Mutation series on a minibinder for ribosomal protein uL6A

The target is large ribosomal subunit protein uL6A from Schizosaccharomyces pombe.

Target sequence: MGRDIYKDETLTIPKGVTVDIKARNVTVTGPRGTLKQNLRHVDIEMKKQGNTIKFIVWHGSRKHNACIRSVYSIINNMIIGVTQGFRYKMRLVYAHFPININLTENGTVVEIRNFLGERITRVIKCLPGVTVSISSAVKDEIILEGNSLENVSQSAANIKQICNVRNKDIRKFLDGIYVSERGNIEELEE

Starting binder sequence: QHYWDGYEDLDEFEEWLRYIIEEYRERYEQAQSEEERRYNREMVRFLQKILRELLEHMREEANQ

Here is the predicted structure of the unmutated complex.
Amino acid sequence: MGRDIYKDETLTIPKGVTVDIKARNVTVTGPRGTLKQNLRHVDIEMKKQGNTIKFIVWHGSRKHNACIRSVYSIINNMIIGVTQGFRYKMRLVYAHFPININLTENGTVVEIRNFLGERITRVIKCLPGVTVSISSAVKDEIILEGNSLENVSQSAANIKQICNVRNKDIRKFLDGIYVSERGNIEELEE
Amino acid sequence: QHYWDGYEDLDEFEEWLRYIIEEYRERYEQAQSEEERRYNREMVRFLQKILRELLEHMREEANQ
């Protein structure tokens, strides 16, 4: 019974990427830069074996087994981030009041004006490493880019959420800024 | 996580979603350039995707 309760997962490190695991501090380095993650709250053994990472749980509960897949995904996304990057596209949706976007601080601060005709400016500061640009190819579209999936997705969530005002009357309108596409900055070729 | 996060009444969200889809359909029909027509068509498709996801979600909840 104890010997039969053994779970593992293996992640292959692609060429050009270096993964360093010290205790539960993971550092991933690739062509696009370096990402660091502290996984000290995770009760999973991580071992680097050549060009692979093995995640191991002995006598694990379902929570431990689900945690293996979560940690695998975190590190895999760090690898993708430092090789390909992440790109989220968001679309401005409005009925009557066109949403005005102004970018400051080299695309790290997003100012949202004229939302539902309001005179206030809604301001979002993106998380580290995330920049926003206005699409030249598609009207009413902004593009978020960065190496950290967590930071890109959270910055997109912050932009969406600032248009979800806590006032219940706002819930009757779908005007807002919504994620339309999730992808990568650079696609790997064969 | 979901486009409808923050809404308590999903039937109301569906009603407004169908309303905004119609607004973009009207913009598509009134577009004066091919670029504007393409943009509005793509927006309708995007919003219809959200509608399909909402209807699937509501069906799944009804089965629980």

All structures and outcomes here come from computation, not from experiment.

Design 1. When E12Y and M43W are modeled together, the complex is greatly destabilized. In the starting binder, Glu12 on helix 1 only grazes target Lys172, while Met43 on helix 2 rests against target Arg91. The variant cannot be placed reliably on the target. Tryptophan may be too bulky to replace the flexible methionine, but neither mutation is tested alone. The starting design remains the running best.

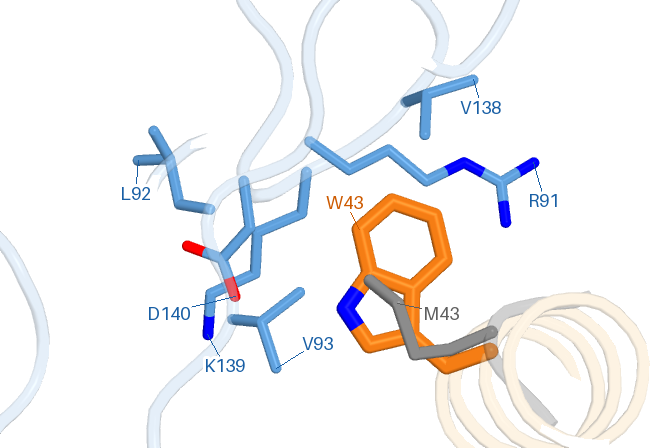
M43W beside target Arg91, Val93 and Asp140, with the old side chain gray, the new one orange and target residues blue. In every panel, a dashed line is a polar contact in that particular model; the text counts only contacts that most of the models share.

Design 2. F13I with W16E gives a binder predicted to be far looser than the running best. Binder Phe13 and Trp16 both lie against target Leu174, and Trp16 also covers target Lys172 and Phe173. No dependable bound structure emerges after the change. Losing aromatic surface while bringing a charge to this largely hydrophobic loop is a plausible cause. Both mutations are dropped.

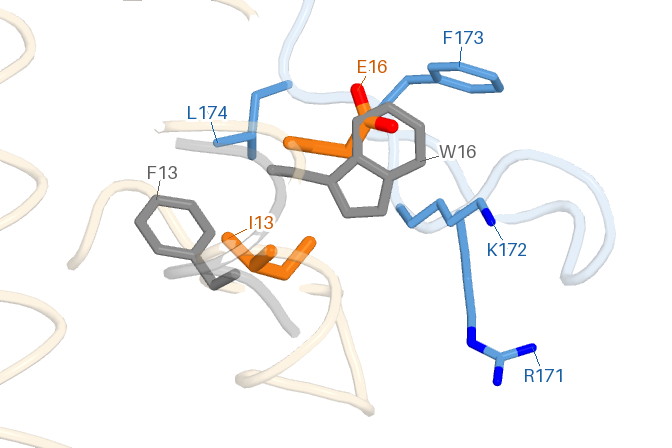
W16E and F13I with target Lys172, Phe173 and Leu174.

Design 3. The E23R/I50M variant is expected to bind more tightly than the running best. On helix 1, Glu23 hardly reaches target Ala95, whereas Arg23 donates a hydrogen bond to its backbone. On helix 2, Ile50 has no lasting contact, whereas the longer Met50 reaches target Tyr178. The backbone of binder Asp5 also gains a hydrogen bond to target Asn164. Either mutation could account for the gain, and both are carried forward.

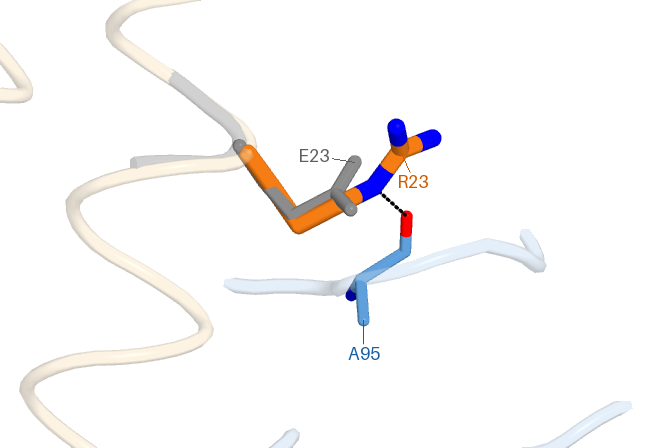
E23R with target Ala95.

Design 4. For I20M with R23W, predicted binding is probably lower. Binder Ile20 touches target Val93, Tyr94 and Ala95, and Met20 lets go of Val93. Binder Trp23 leans on target Ala95 without arginine's hydrogen bond. Binder Tyr3 also loses target Tyr178 and Val179, and these losses may outweigh gains such as a salt bridge from binder Glu8 to target Arg166. Neither mutation is kept.

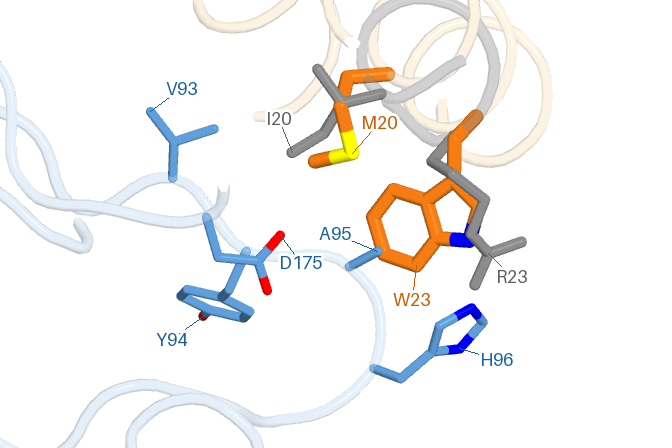
I20M and R23W with target Val93, Tyr94, Ala95 and His96.

Design 5. Versus the running best, the D5E/I20V/Y39H variant is predicted to be a slightly stronger binder. In the binder's opening loop, Glu5 keeps the backbone hydrogen bond to target Lys160 and trades target Asn164 for Gln161. The smaller Val20 contacts target Leu174 in place of Val93, Tyr94 and Ala95. On helix 2, His39 stays against target Lys139 and Asp140 but lacks tyrosine's hydrogen bond to Asp140. These exchanges do not clearly explain the small gain. All three mutations are carried forward.

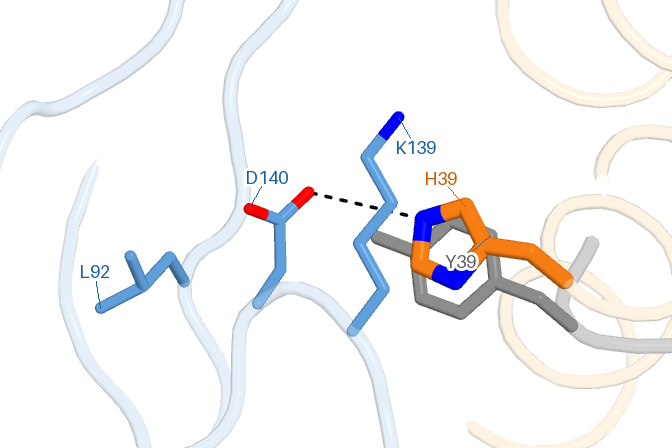
Y39H with target Leu92, Lys139 and Asp140.

Design 6. When E5D, W16F and H39Y are modeled, the complex is about as stable as the running best. Binder Asp5 loses target Gln161, and binder Tyr39 restores the hydrogen bond to target Asp140. Binder Phe16 keeps target Lys172 and Phe173 but not Arg171. Small gains and losses appear to cancel, and the running best stands.

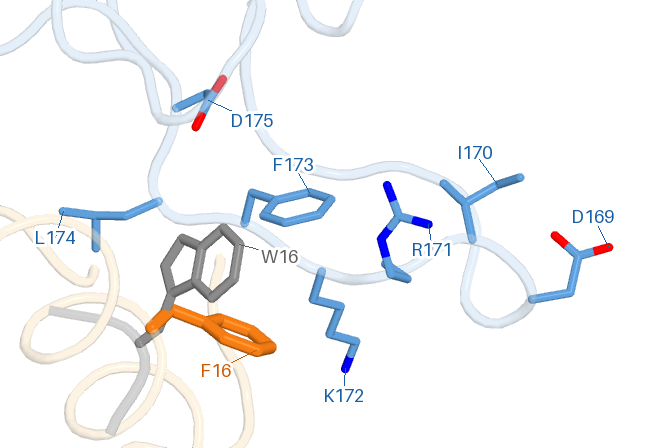
W16F with target Arg171, Lys172 and Phe173.

Design 7. W16T with V20F gives a binder predicted to be on par with the running best. Binder Thr16 retains tryptophan's neighbors and adds a hydrogen bond to the backbone of target Arg171. Binder Phe20 extends beyond target Leu174 to Val93, Tyr94, Ala95 and Asp175. The larger residue at 20 may compensate for the smaller one a helical turn away. The pair is not kept.

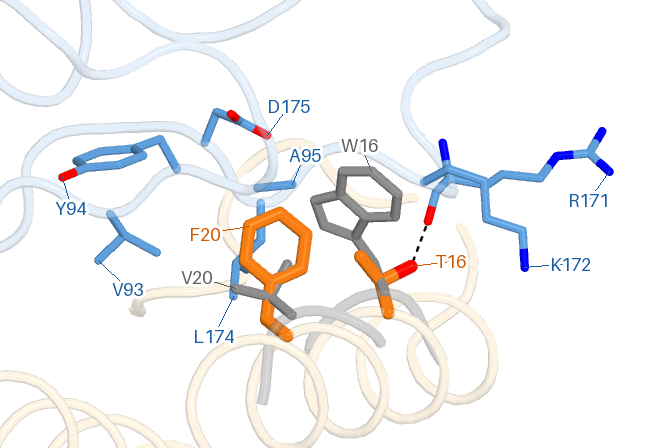
W16T and V20F with target Val93, Ala95, Arg171 and Leu174.

Design 8. The E5D/W16F variant is expected to bind about as well as the running best. Binder Asp5 again gives up target Gln161, and binder Phe16 exchanges target Arg171 for Leu174. This design differs from design 6 only at position 39, so histidine and tyrosine look roughly interchangeable there. The running best is unchanged.

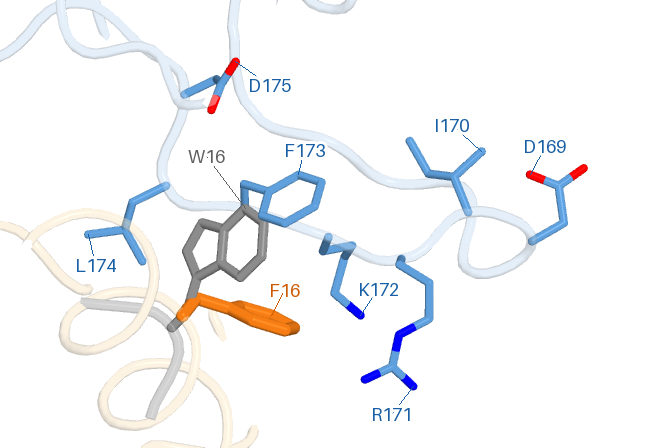
W16F with target Lys172, Phe173 and Leu174.

Design 9. For E8W with H39E, predicted binding is much lower. Binder Glu8, in the loop, has no stable partner, while Trp8 meets target Lys172. Binder Glu39 keeps target Lys139 but loses Asp140, plausibly because the carboxylates repel. Binder Tyr7 and Trp16 also lose target Phe173, so the loop mutation may share the blame. Both are dropped.

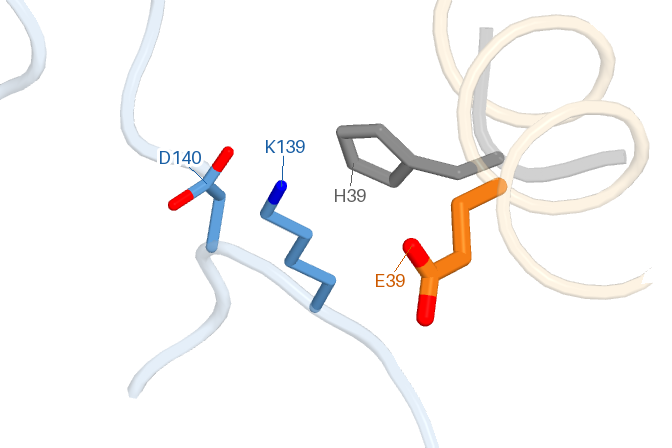
H39E with target Lys139 and Asp140.

Design 10. Versus the running best, the Q1S/Y3I variant is predicted to be the weaker binder. Binder Ser1 forms a hydrogen bond to target Arg182 that Gln1 lacks. Binder Ile3 still touches target Tyr178, but the backbone hydrogen bond from this position to target Lys160 disappears. Tyrosine may hold the loop in place better than the branched isoleucine does. Neither mutation is kept.

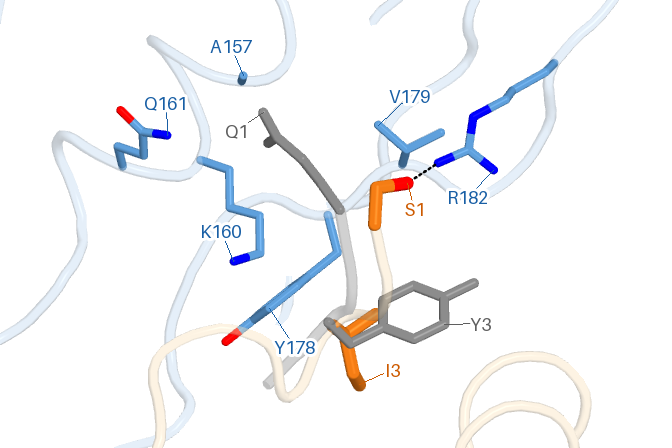
Y3I and Q1S with target Lys160, Tyr178 and Arg182.

Design 11. When W16F and V20A are modeled, the complex is destabilized. Binder Phe16 swaps target Lys172 for Leu174, which Ala20 touches as Val20 does. However, binder Phe13 and Leu17 both lose that leucine. Since W16F is tolerated in designs 6 and 8, the likelier cause is that alanine leaves too little hydrophobic bulk beside it. The running best stands.

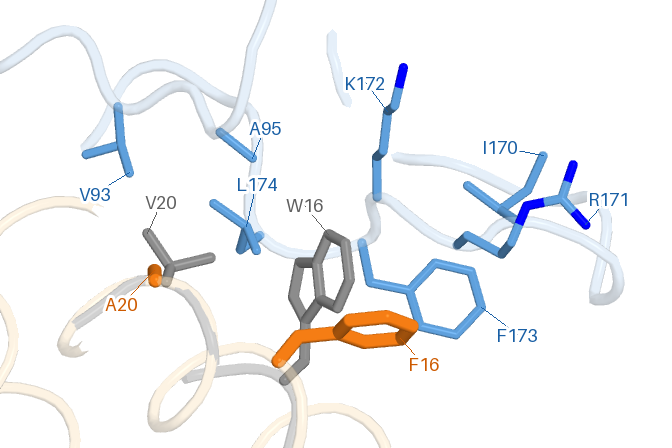
W16F and V20A with target Val93, Phe173 and Leu174.

Design 12. V20K with H39I gives a binder predicted to be far looser than the running best. Before the change, binder Val20 meets target Leu174 and binder His39 meets target Lys139 and Asp140. Afterward, the model finds no convincing bound arrangement. Burying lysine's charge among hydrophobic residues could be costly, though Ile39 may contribute. Both mutations are dropped.

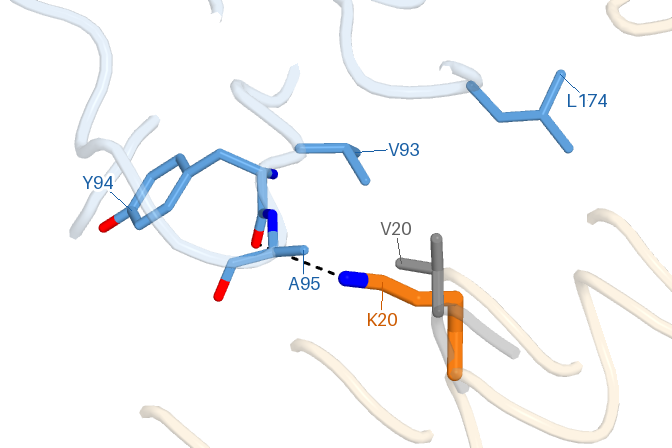
V20K with target Val93, Tyr94, Ala95 and Leu174.

Design 13. The E5K/W16V/V20I variant is expected to bind much less tightly than the running best. Binder Lys5 loses the hydrogen bonds to target Lys160 and Gln161, perhaps through repulsion between the lysines, and binder Tyr3 loses Lys160 too. Binder Val16 trades target Arg171 for Leu174 and offers less surface than tryptophan. Binder Ile20 returns to target Val93, Tyr94 and Ala95. The effects cannot be separated, and nothing is kept.

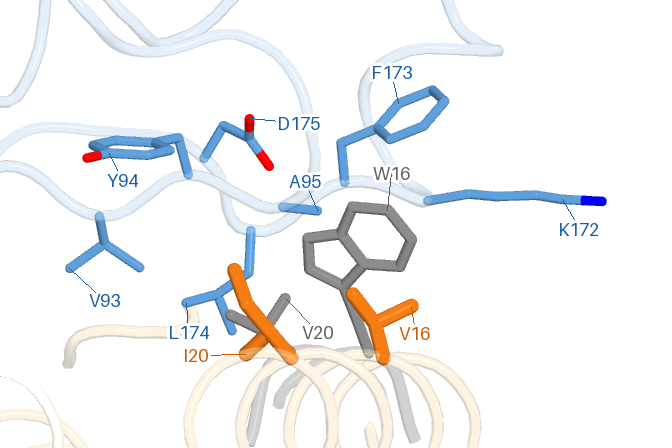
W16V and V20I with target Val93, Ala95, Phe173 and Leu174.

Design 14. For W16F with A62E, predicted binding holds roughly steady. Binder Phe16 stays against target Arg171 and Lys172 but leaves Phe173. Position 62, near the end of helix 2, makes no persistent contact as either alanine or glutamate. A smaller aromatic ring again seems sufficient at 16, and the running best stays.

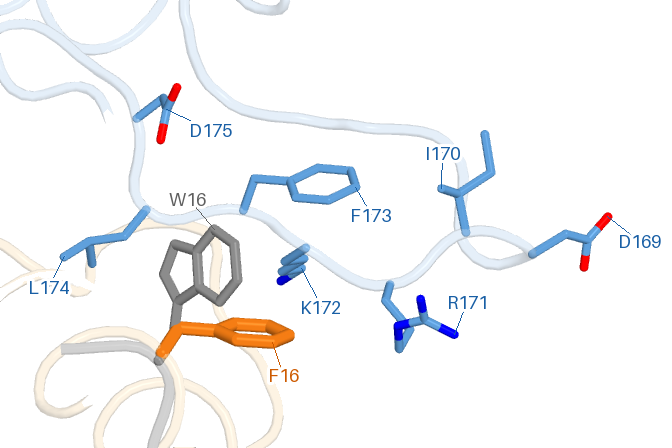
W16F with target Arg171, Lys172 and Phe173.

Design 15. Versus the running best, the W16I/H39Y variant is computed to be the weaker binder. Binder Ile16 exchanges target Arg171 for Leu174, and binder Tyr39 regains its hydrogen bond to target Asp140. Binder Arg23, meanwhile, loses the backbone of target Ala95. Because H39Y looks neutral in designs 6 and 8, isoleucine is the likelier liability, perhaps a poor substitute for a flat ring. The pair is dropped.

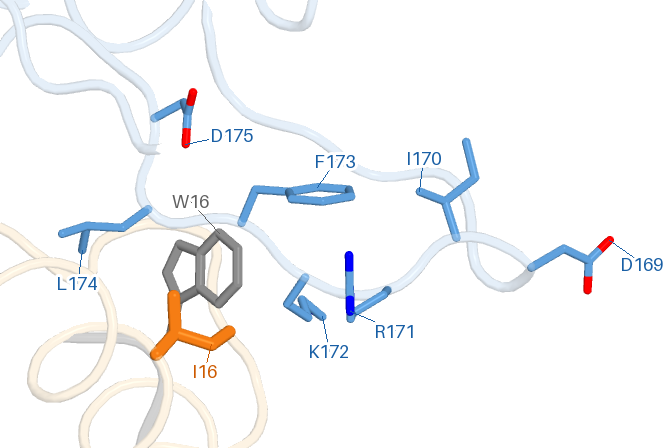
W16I with target Lys172, Phe173 and Leu174.

Design 16. When E5D and Y7V are modeled, the complex is stabilized. Binder Asp5 loses target Gln161 but keeps its backbone hydrogen bond to Lys160. Binder Tyr7 hydrogen-bonds to the backbone of target Phe173, whereas Val7 settles against Leu174. Binder Trp16 gains target Val93 and Asp175, while binder Leu17 and Val20 release Leu174. E5D brings no gain in designs 6 and 8, which points to valine's hydrophobic contact, although Y7V is not tested alone. Both mutations are carried forward.

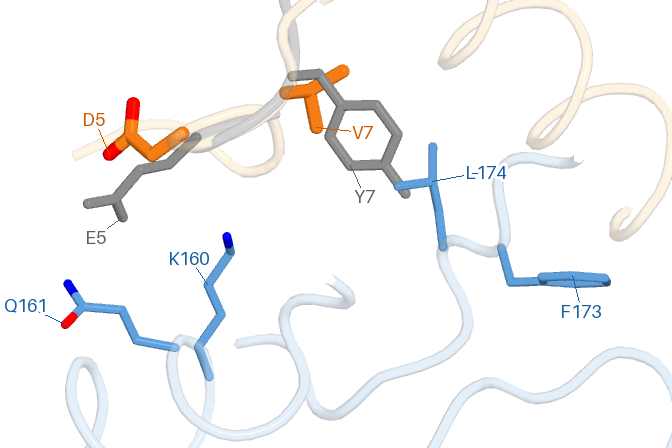
E5D and Y7V with target Lys160, Gln161, Phe173 and Leu174.

Design 17. D9N with W16F gives a binder predicted to be about level with the running best. Binder Asp9, in the loop, has no regular contact, and Asn9 only brushes target Lys172. Binder Phe16 covers target Val93, Leu174 and Asp175 just as tryptophan does, which fits the unchanged outcome. Neither mutation is kept.

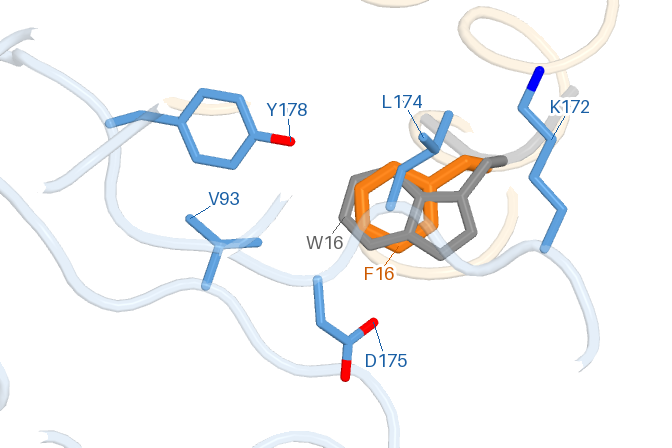
W16F with target Val93, Leu174 and Asp175.

The best overall is design 16, which is predicted to bind far better than the start and has a confidently modeled interface. It carries Y7V, I20V, E23R, Y39H and I50M, with position 5 back at its original aspartate.

Final binder sequence: QHYWDGVEDLDEFEEWLRYVIERYRERYEQAQSEEERRHNREMVRFLQKMLRELLEHMREEANQ

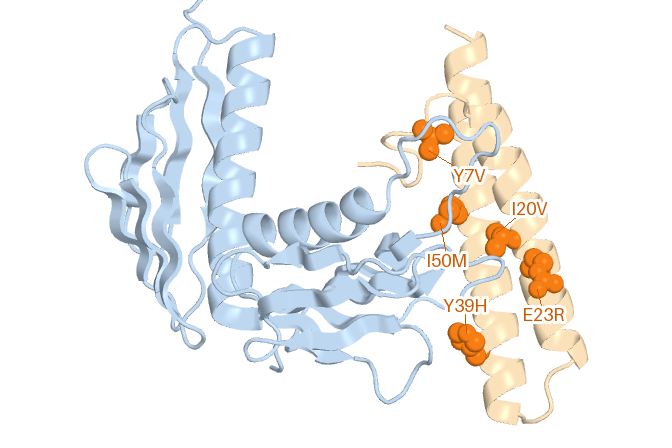
The final complex, with the target pale blue, the binder pale orange and the side chains that differ from the start as orange spheres.

The predictions favor a binder that covers target Val93, Ala95 and Leu174 with hydrophobic side chains, here Val7, Phe13, Trp16, Val20 and Leu47. Position 16 takes tryptophan or phenylalanine, and a nonaromatic residue holds level only as threonine paired with Phe20. On helix 2, binder Met43, Phe46 and Met50 extend the nonpolar surface over the target strands bearing Arg91 and Tyr178.

Around this core, the predictions favor hydrogen-bond donors. Binder Arg23, Tyr24 and Arg27 reach the target backbone at Tyr94 and Ala95, and binder Tyr19 bonds to target His96. The backbones of binder Tyr3 and Asp5 hold target Lys160, and histidine or tyrosine at binder position 39 suits target Lys139 and Asp140.

The warnings are less certain, because they come from combined mutations. The predictions disfavor glutamate at 16 or 39, lysine at 5 or 20, branched aliphatic residues at 3, 13 or 16, alanine at 20 and tryptophan at 43.